# Side-chain replacements in an antibody Fv against antibiotic biosynthesis monooxygenase

The target was an Acetobacteraceae antibiotic biosynthesis monooxygenase, possibly a single domain: MFTIVRKFRLTRGAAEEVARRVQEGFVPLLRELPGFRGYYLFDGGPDVLVSIRIFDTADEALASNETAANWIRDNILEFVKGMPEVMAGDVLVTASSLP

The starting Fv had these heavy and light chains: VH: EVQLVQSGAEVKKPGASVKVSCKASGYKSTITYVYWVRQAPGQGLEWIGEIYPGSGTTNFNEKFKSRATLTVDTSTSTAYLELSSLRSEDTAVYYCARGLWFKYWGQGTLVTVSS VL: DIQMTQSPSSLSASVGDRVTITCKASQNVETGLAWFQQKPGKAPKGLIRSASTLQSGVPSRFSGSGSGTDFTLTISSLQPEDFATYYCQQLEDDTITFGQGTKVEIK

Modelled complex:
Amino acid sequence: MFTIVRKFRLTRGAAEEVARRVQEGFVPLLRELPGFRGYYLFDGGPDVLVSIRIFDTADEALASNETAANWIRDNILEFVKGMPEVMAGDVLVTASSLP
Amino acid sequence: EVQLVQSGAEVKKPGASVKVSCKASGYKSTITYVYWVRQAPGQGLEWIGEIYPGSGTTNFNEKFKSRATLTVDTSTSTAYLELSSLRSEDTAVYYCARGLWFKYWGQGTLVTVSS
Amino acid sequence: DIQMTQSPSSLSASVGDRVTITCKASQNVETGLAWFQQKPGKAPKGLIRSASTLQSGVPSRFSGSGSGTDFTLTISSLQPEDFATYYCQQLEDDTITFGQGTKVEIK
Repeated sequence: MFTIVRKFRLTRGAAEEVARRVQEGFVPLLRELPGFRGYYLFDGGPDVLVSIRIFDTADEALASNETAANWIRDNILEFVKGMPEVMAGDVLVTASSLP
Repeated sequence: EVQLVQSGAEVKKPGASVKVSCKASGYKSTITYVYWVRQAPGQGLEWIGEIYPGSGTTNFNEKFKSRATLTVDTSTSTAYLELSSLRSEDTAVYYCARGLWFKYWGQGTLVTVSS
Repeated sequence: DIQMTQSPSSLSASVGDRVTITCKASQNVETGLAWFQQKPGKAPKGLIRSASTLQSGVPSRFSGSGSGTDFTLTISSLQPEDFATYYCQQLEDDTITFGQGTKVEIK
């Protein structure tokens, strides 16, 4: 499995609206992608959101970047300040205890 | 429907403190700011400061920084502005606001400071 | 702090008039500017965000323009409910500042 992490800096007060648009518009697109395993978007502090995308393979994860870039441009670019910070890599350890 | 309901009018003497509350109903976000703005009689709007409920991080207009305290009780969705060392020029209507681009406003709280 | 200067401070106009209000920032605020309407005894109401984007439910006779330091609010055909005080607001930097307001009165 492979993960892509992006840290977004946003315009003042935009985090709630961005999260709503991601839930309603982006998540459905991700579910259609080959190898998609999971997505998390979490509160990184004032005007910061952090996204985590998880795929079966590195190729599938990296291929998802075009889908993400297009969706961001068309739906939330007005709220994004500067370039997102990006980390990506192989998942070395997995664990879950969800009920 | 989102509503911001503020505490009632206050009359204070110079040197006292006041604490204004702002309760959100239909809105429990921890990732949107609570803003505080005041308006003296016949005057314009003046930003006091803001608080990010998720972390409690605050930012202030420098004019108020030494006298203003912002807090949030997330369990009750209530924000508070406390302003100390009151002066007659602090007489104003105090507003809370929330949401992207100040979408939601409270009804205002009149604070009168007179000797 | 970034100073916001509105012009004019007040104006008189008739129903149907085109009204233009300007706002000048002391520093570049890019498009981090909003416009608000306030009626006596009421809280302000948002009209324009990001310099030119109309807020939901605001009539199309309202429009905003500009970027950087010079901004304009236009009411293309003034209606009776538009007699109010208008404020610009910058929220580009760590502080938030309002213009001093422009009162629009019936002639």

The site combined helical residues (A15, E16, E17, E78, F79), the strand residues D43 and G45, and loop residues (R12, P46, D47, K81). Heavy CDR-H1 lay against E16, CDR-H2 met the stretch from D43 to P46, and both chains surrounded R12.

Numbering is sequential along each chain. Antibody residues are marked heavy or light, and unmarked residues belong to the target. All structures and effects were computed, with each mutant assessed at its predicted interface, and none was measured. Each mutant was built on, and compared with, the incumbent, the best design so far.

## Heavy L100S and light R49T

In the presence of heavy L100S and light R49T, predicted binding was diminished. Serine traded the leucine's packing against A14, E17 and F79 for backbone hydrogen bonds to G13 and E17, while threonine gave up the salt bridge to E78. New contacts from heavy W101 and light S50 apparently did not compensate.

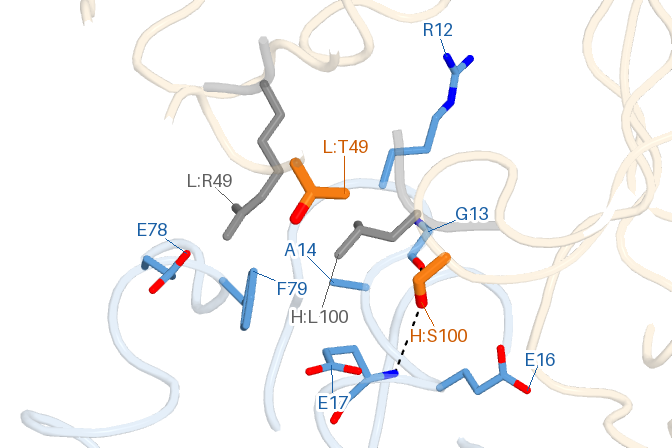
Heavy L100S and light R49T near target G13, E17, E78 and F79, with old side chains gray, new ones orange and target residues blue. Throughout, dashed lines are the polar contacts of just the one model drawn; the text counts only contacts that most of the models share.

## Heavy Y27H and light L91E

The mutant carrying heavy Y27H and light L91E was expected to bind less avidly than the incumbent. The shorter histidine only grazed E16, which lost its hydrogen bonds from heavy Y27 and S29, a plausible cost. Light position 91 remained marginal to R12 despite its new negative charge.

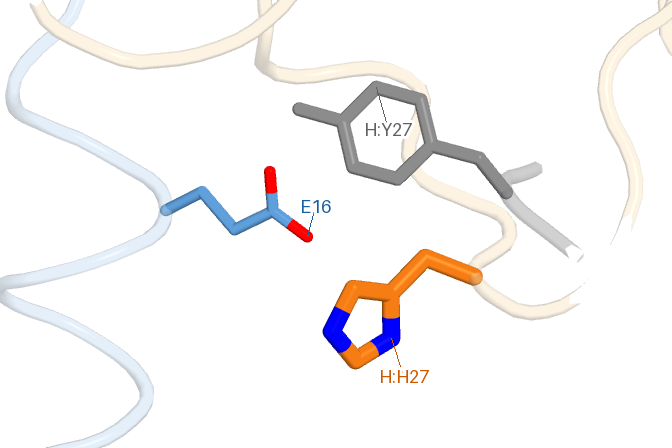
Heavy Y27H beside target E16.

## Heavy I31W and light L91F

Engineered into the incumbent, heavy I31W and light L91F loosened modelled binding. Tryptophan kept the packing on A15, E16 and D43 and reached A19, but heavy S29 lost its hydrogen bond to E16. Phenylalanine, like leucine, scarcely met R12. The added bulk may have disturbed the fit at either position.

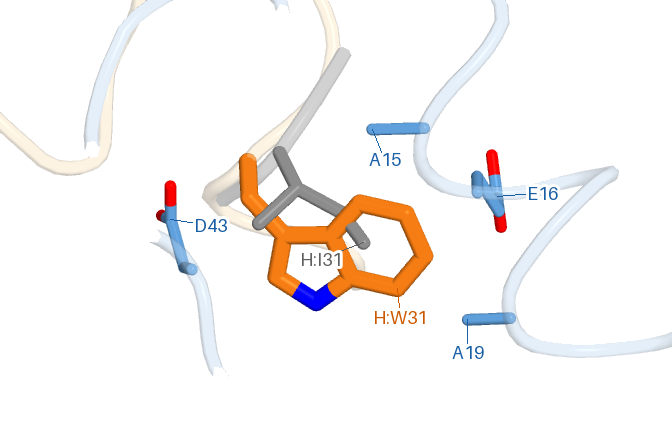
Heavy I31W with target A15, E16, A19 and D43.

## Heavy T32Y

What heavy T32Y did was reduce predicted binding. Threonine had packed against E16, whereas tyrosine merely brushed it. Although heavy R98 gained a salt bridge to E16, the compact side chain seemed the better fit.

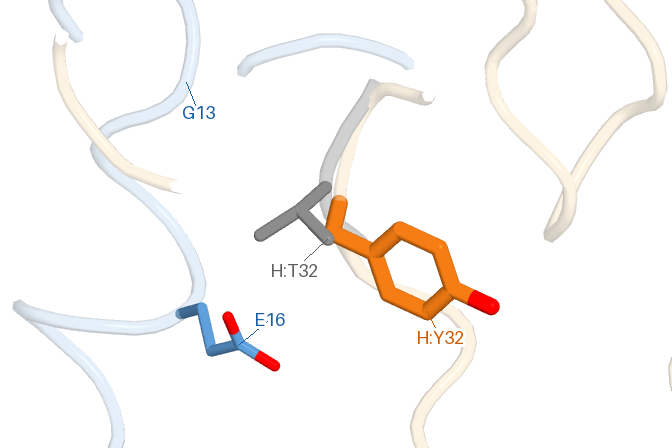
Heavy T32Y near target G13 and E16.

## Heavy Y52E and light D94Y

With heavy Y52E and light D94Y present, predicted binding was greatly diminished, and the complex could not be modelled reliably. Heavy Y52 had packed along D43, G45 and P46 and hydrogen-bonded to D43 and G45, while light D94 had bound R12 through a backbone hydrogen bond. Glutamate might have been repelled by D43, but neither replacement was tested alone.

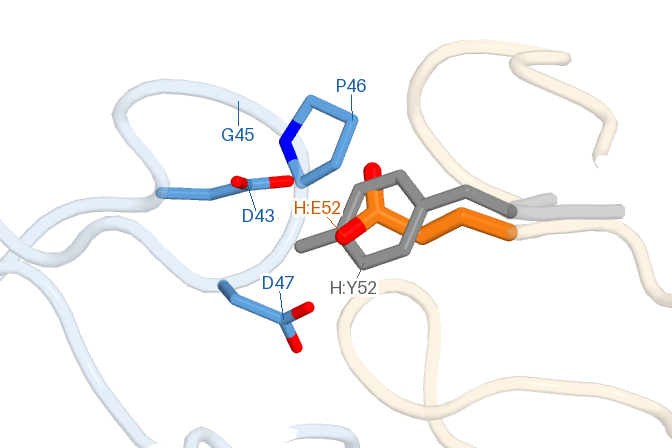
Heavy Y52E with target D43, G45, P46 and D47.

## Heavy Y52K

The heavy Y52K mutant was expected to bind less avidly than the incumbent. Lysine formed a salt bridge with D43 and kept the bond to the G45 backbone, but the ring's packing disappeared, as did some from heavy I31, Y33 and T57. Complementary charge was apparently a poor substitute for aromatic fit.

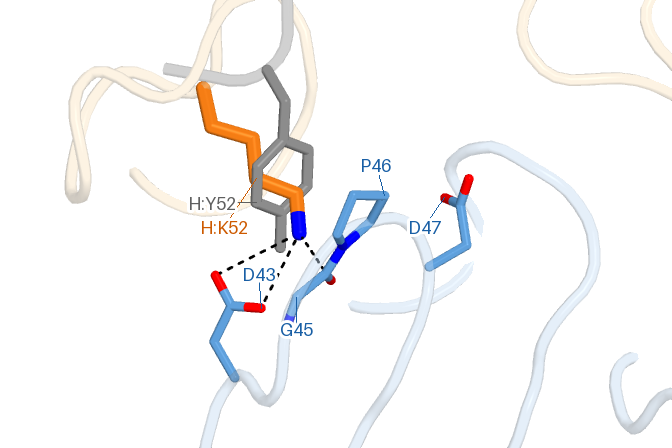
Heavy Y52K with target D43, G45, P46 and D47.

## Heavy S29I and Y33H

Introduced together, heavy S29I and Y33H greatly loosened predicted binding and left no dependable model of the complex. Isoleucine lacked the hydroxyl with which serine had bound E16. Histidine may have been too small to replace a tyrosine that covered R12, G13 and D47 and hydrogen-bonded to D47.

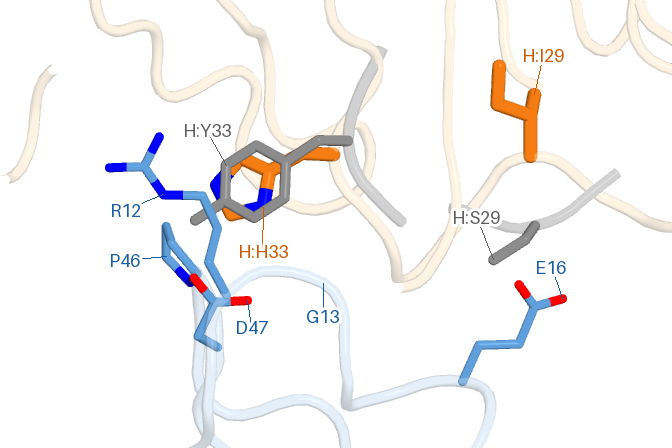
Heavy S29I and Y33H with target R12, G13, E16, P46 and D47.

## Heavy Y27S and L100K

The effect of heavy Y27S and L100K was to reduce computed binding. Serine lost contact with E16. Lysine packed on G13, A14 and F79 and bonded to the R12 backbone, but no longer packed on E17. The salt bridge from light R49 to E78 also vanished, leaving several possible causes.

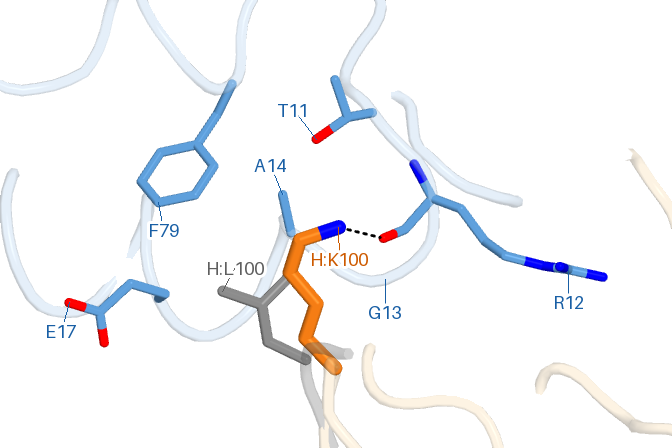
Heavy L100K with target R12, G13, A14, E17 and F79.

## Light L91I

In the presence of light L91I, predicted binding appeared unaffected. Isoleucine packed on R12 and made a backbone hydrogen bond to it, where leucine had hardly engaged. These contacts brought no evident benefit, and leucine was retained.

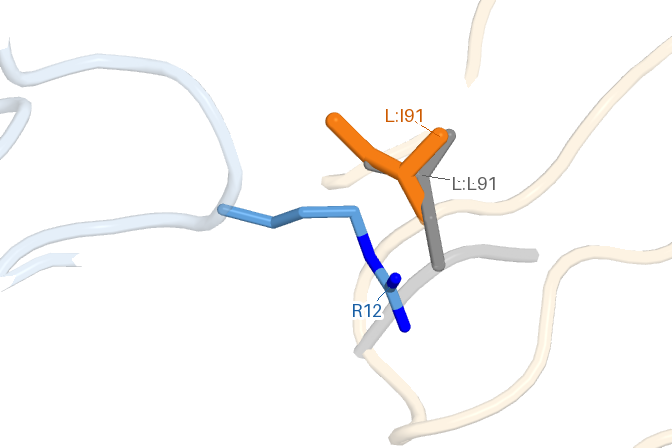
Light L91I beside target R12.

## Heavy S29Q and I31L

The heavy S29Q and I31L mutant was predicted to bind less avidly than the incumbent. Leucine reproduced the packing on A15, E16 and D43, but glutamine made no lasting contact. The lost hydrogen bond to E16 was the visible difference, although leucine's altered branching could also have mattered.

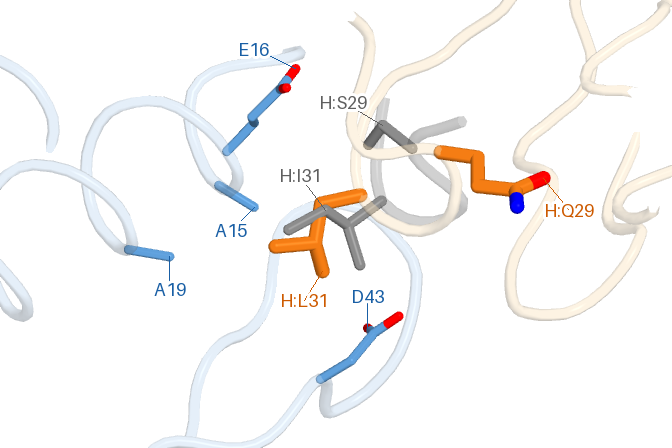
Heavy S29Q and I31L with target A15, E16, A19 and D43.

## Heavy T57D and L100Y

Engineered into the incumbent, heavy T57D and L100Y roughly preserved modelled binding. Aspartate packed on P46 as threonine had. Tyrosine still covered A14 and F79, exchanged E17 for G13 and hydrogen-bonded to T11, suggesting that this patch could accept a larger, mostly nonpolar residue. Neither replacement was kept.

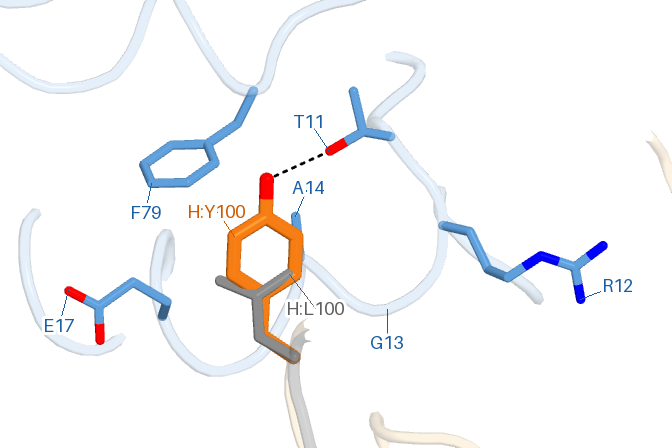
Heavy L100Y with target T11, G13, A14, E17 and F79.

## Heavy Y33W and G54S

What heavy Y33W and G54S did was boost predicted binding greatly, and this mutant became the incumbent. Tryptophan shifted from R12 and G13 toward P46, whose ring suits aromatic packing, and kept a hydrogen bond to D47. Serine, unlike glycine, hydrogen-bonded to D43, taking over from heavy Y52. The gain came despite heavy S29 losing its bond to E16.

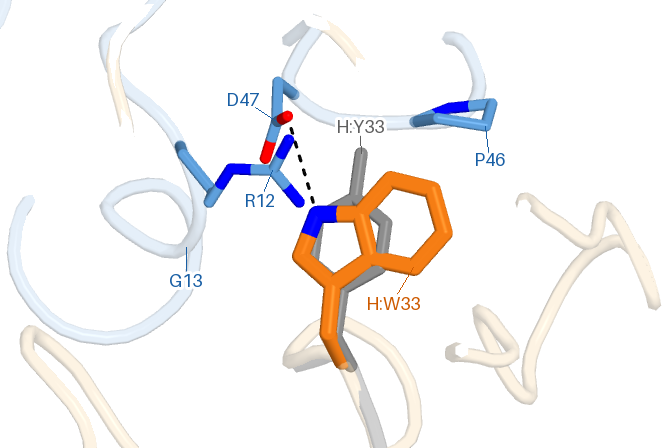
Heavy Y33W with target R12, G13, P46 and D47.

## Heavy W33Y and P53I

With heavy W33Y and P53I present, predicted binding appeared essentially unchanged, so the incumbent stood. Tyrosine recovered its former contacts with R12, G13 and D47, while heavy position 53 stayed clear of the target. This hinted that heavy S54 accounted for much of the preceding gain, unless isoleucine masked a cost of removing tryptophan.

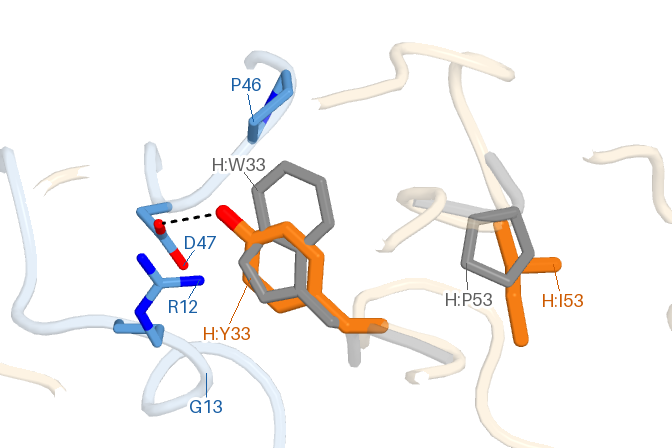
Heavy W33Y and P53I with target R12, G13, P46 and D47.

## Heavy W101G

The heavy W101G mutant was expected to bind more avidly than the incumbent, and succeeded it. Neither residue steadily touched the target, but light L91 gained a backbone hydrogen bond to R12. Removing the bulky ring may have let neighbouring loops settle, although a similar bond had not helped light L91I.

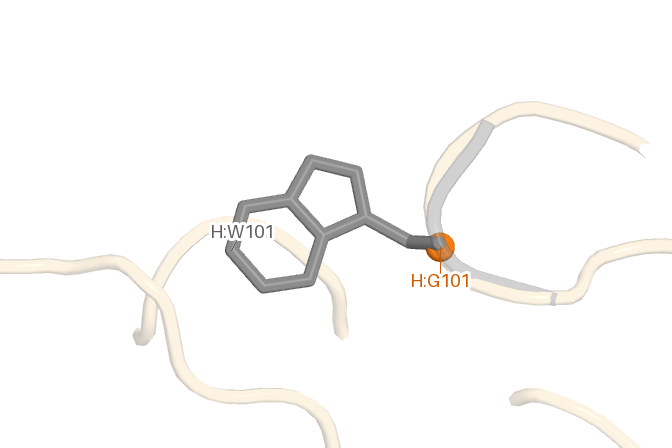
Heavy W101G, with no target residue close enough to draw.

## Heavy P53I and light D93G

Engineered into the incumbent, heavy P53I and light D93G tightened predicted binding, and both were carried forward. Isoleucine again made no stable contact, and glycine kept the hydrogen bond to R12, which required only backbone. Heavy T32 lost its packing on E16. The contacts did not explain the improvement.

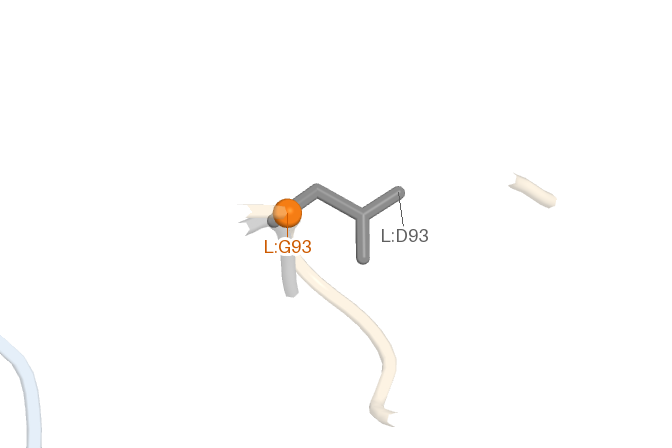
Light D93G, with no target residue drawn.

## Heavy Y35R and light D94N

The effect of heavy Y35R and light D94N was to reduce computed binding. Arginine replaced a ring packed against R12 with a nearby positive charge, probably a repulsive one. Asparagine kept the backbone hydrogen bond but removed a negative charge from the same neighbourhood.

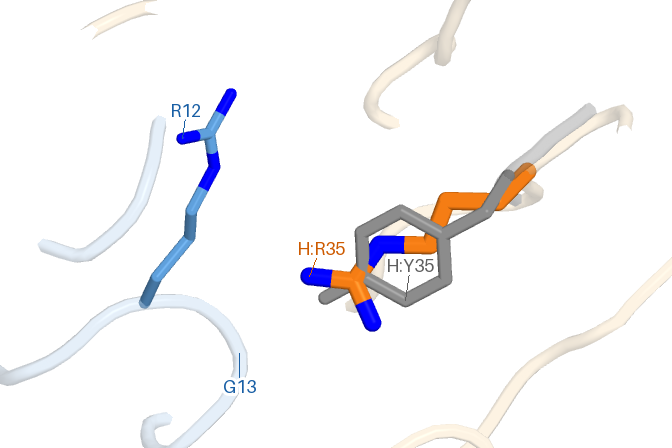
Heavy Y35R near target R12 and G13.

## Heavy Y52R

In the presence of heavy Y52R, predicted binding was greatly diminished. Arginine retained the packing on G45 and P46, and added a salt bridge to D43 and a bond to the G45 backbone. However, heavy W33 stopped packing on D47 and heavy Y35 on R12. As with lysine, a long, charged side chain seemed to unsettle its neighbours.

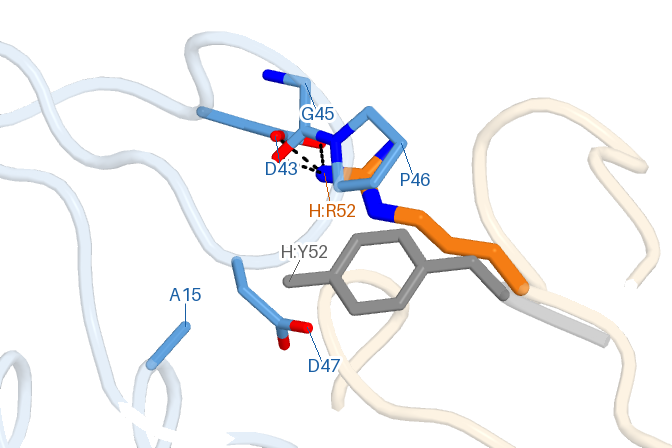
Heavy Y52R with target D43, G45, P46 and D47.

## The resulting design

The best design carried heavy Y33W, P53I, G54S and W101G with light D93G. Its interface was modelled confidently, and it was predicted to bind far better than the starting Fv.

Its sequences were: VH: EVQLVQSGAEVKKPGASVKVSCKASGYKSTITWVYWVRQAPGQGLEWIGEIYISSGTTNFNEKFKSRATLTVDTSTSTAYLELSSLRSEDTAVYYCARGLGFKYWGQGTLVTVSS VL: DIQMTQSPSSLSASVGDRVTITCKASQNVETGLAWFQQKPGKAPKGLIRSASTLQSGVPSRFSGSGSGTDFTLTISSLQPEDFATYYCQQLEGDTITFGQGTKVEIK

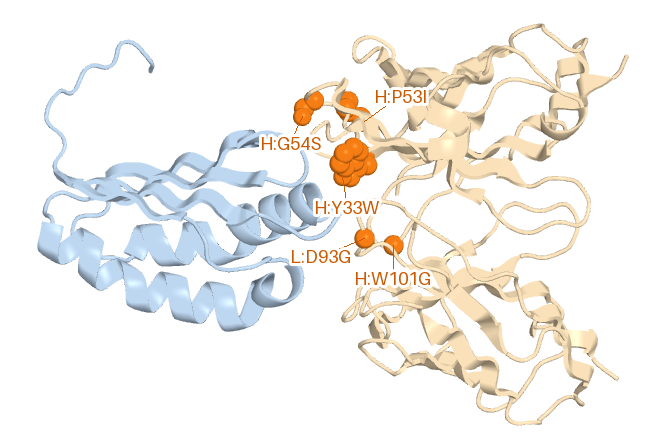
The final complex, with the target pale blue, the antibody pale orange and side chains that differ from the start as orange spheres.

## What the target asks of a binder

Along D43 to D47, the predictions favored aromatic packing and neutral hydrogen-bond donors: tyrosine at heavy 52, tryptophan or tyrosine at heavy 33, and serine at heavy 54. Around R12, they favored the ring of heavy Y35, the salt bridge from heavy E50 and backbone bonds from CDR-L3.

Near E16, the preferred designs kept the aromatic heavy Y27, the small heavy S29 and T32, and the aliphatic heavy I31. Leucine, or possibly tyrosine, at heavy 100 covered A14 and F79, and glycine was preferred to tryptophan at heavy 101. Light R49 and E92 supplied opposite charges for E78 and K81. Many of these preferences rested on paired replacements or unchanged residues and remained tentative.

The predictions argued against charge at heavy 52, a positive residue beside R12 and extra bulk at heavy 31 or 32. They gave little reason to sacrifice established packing for a new salt bridge.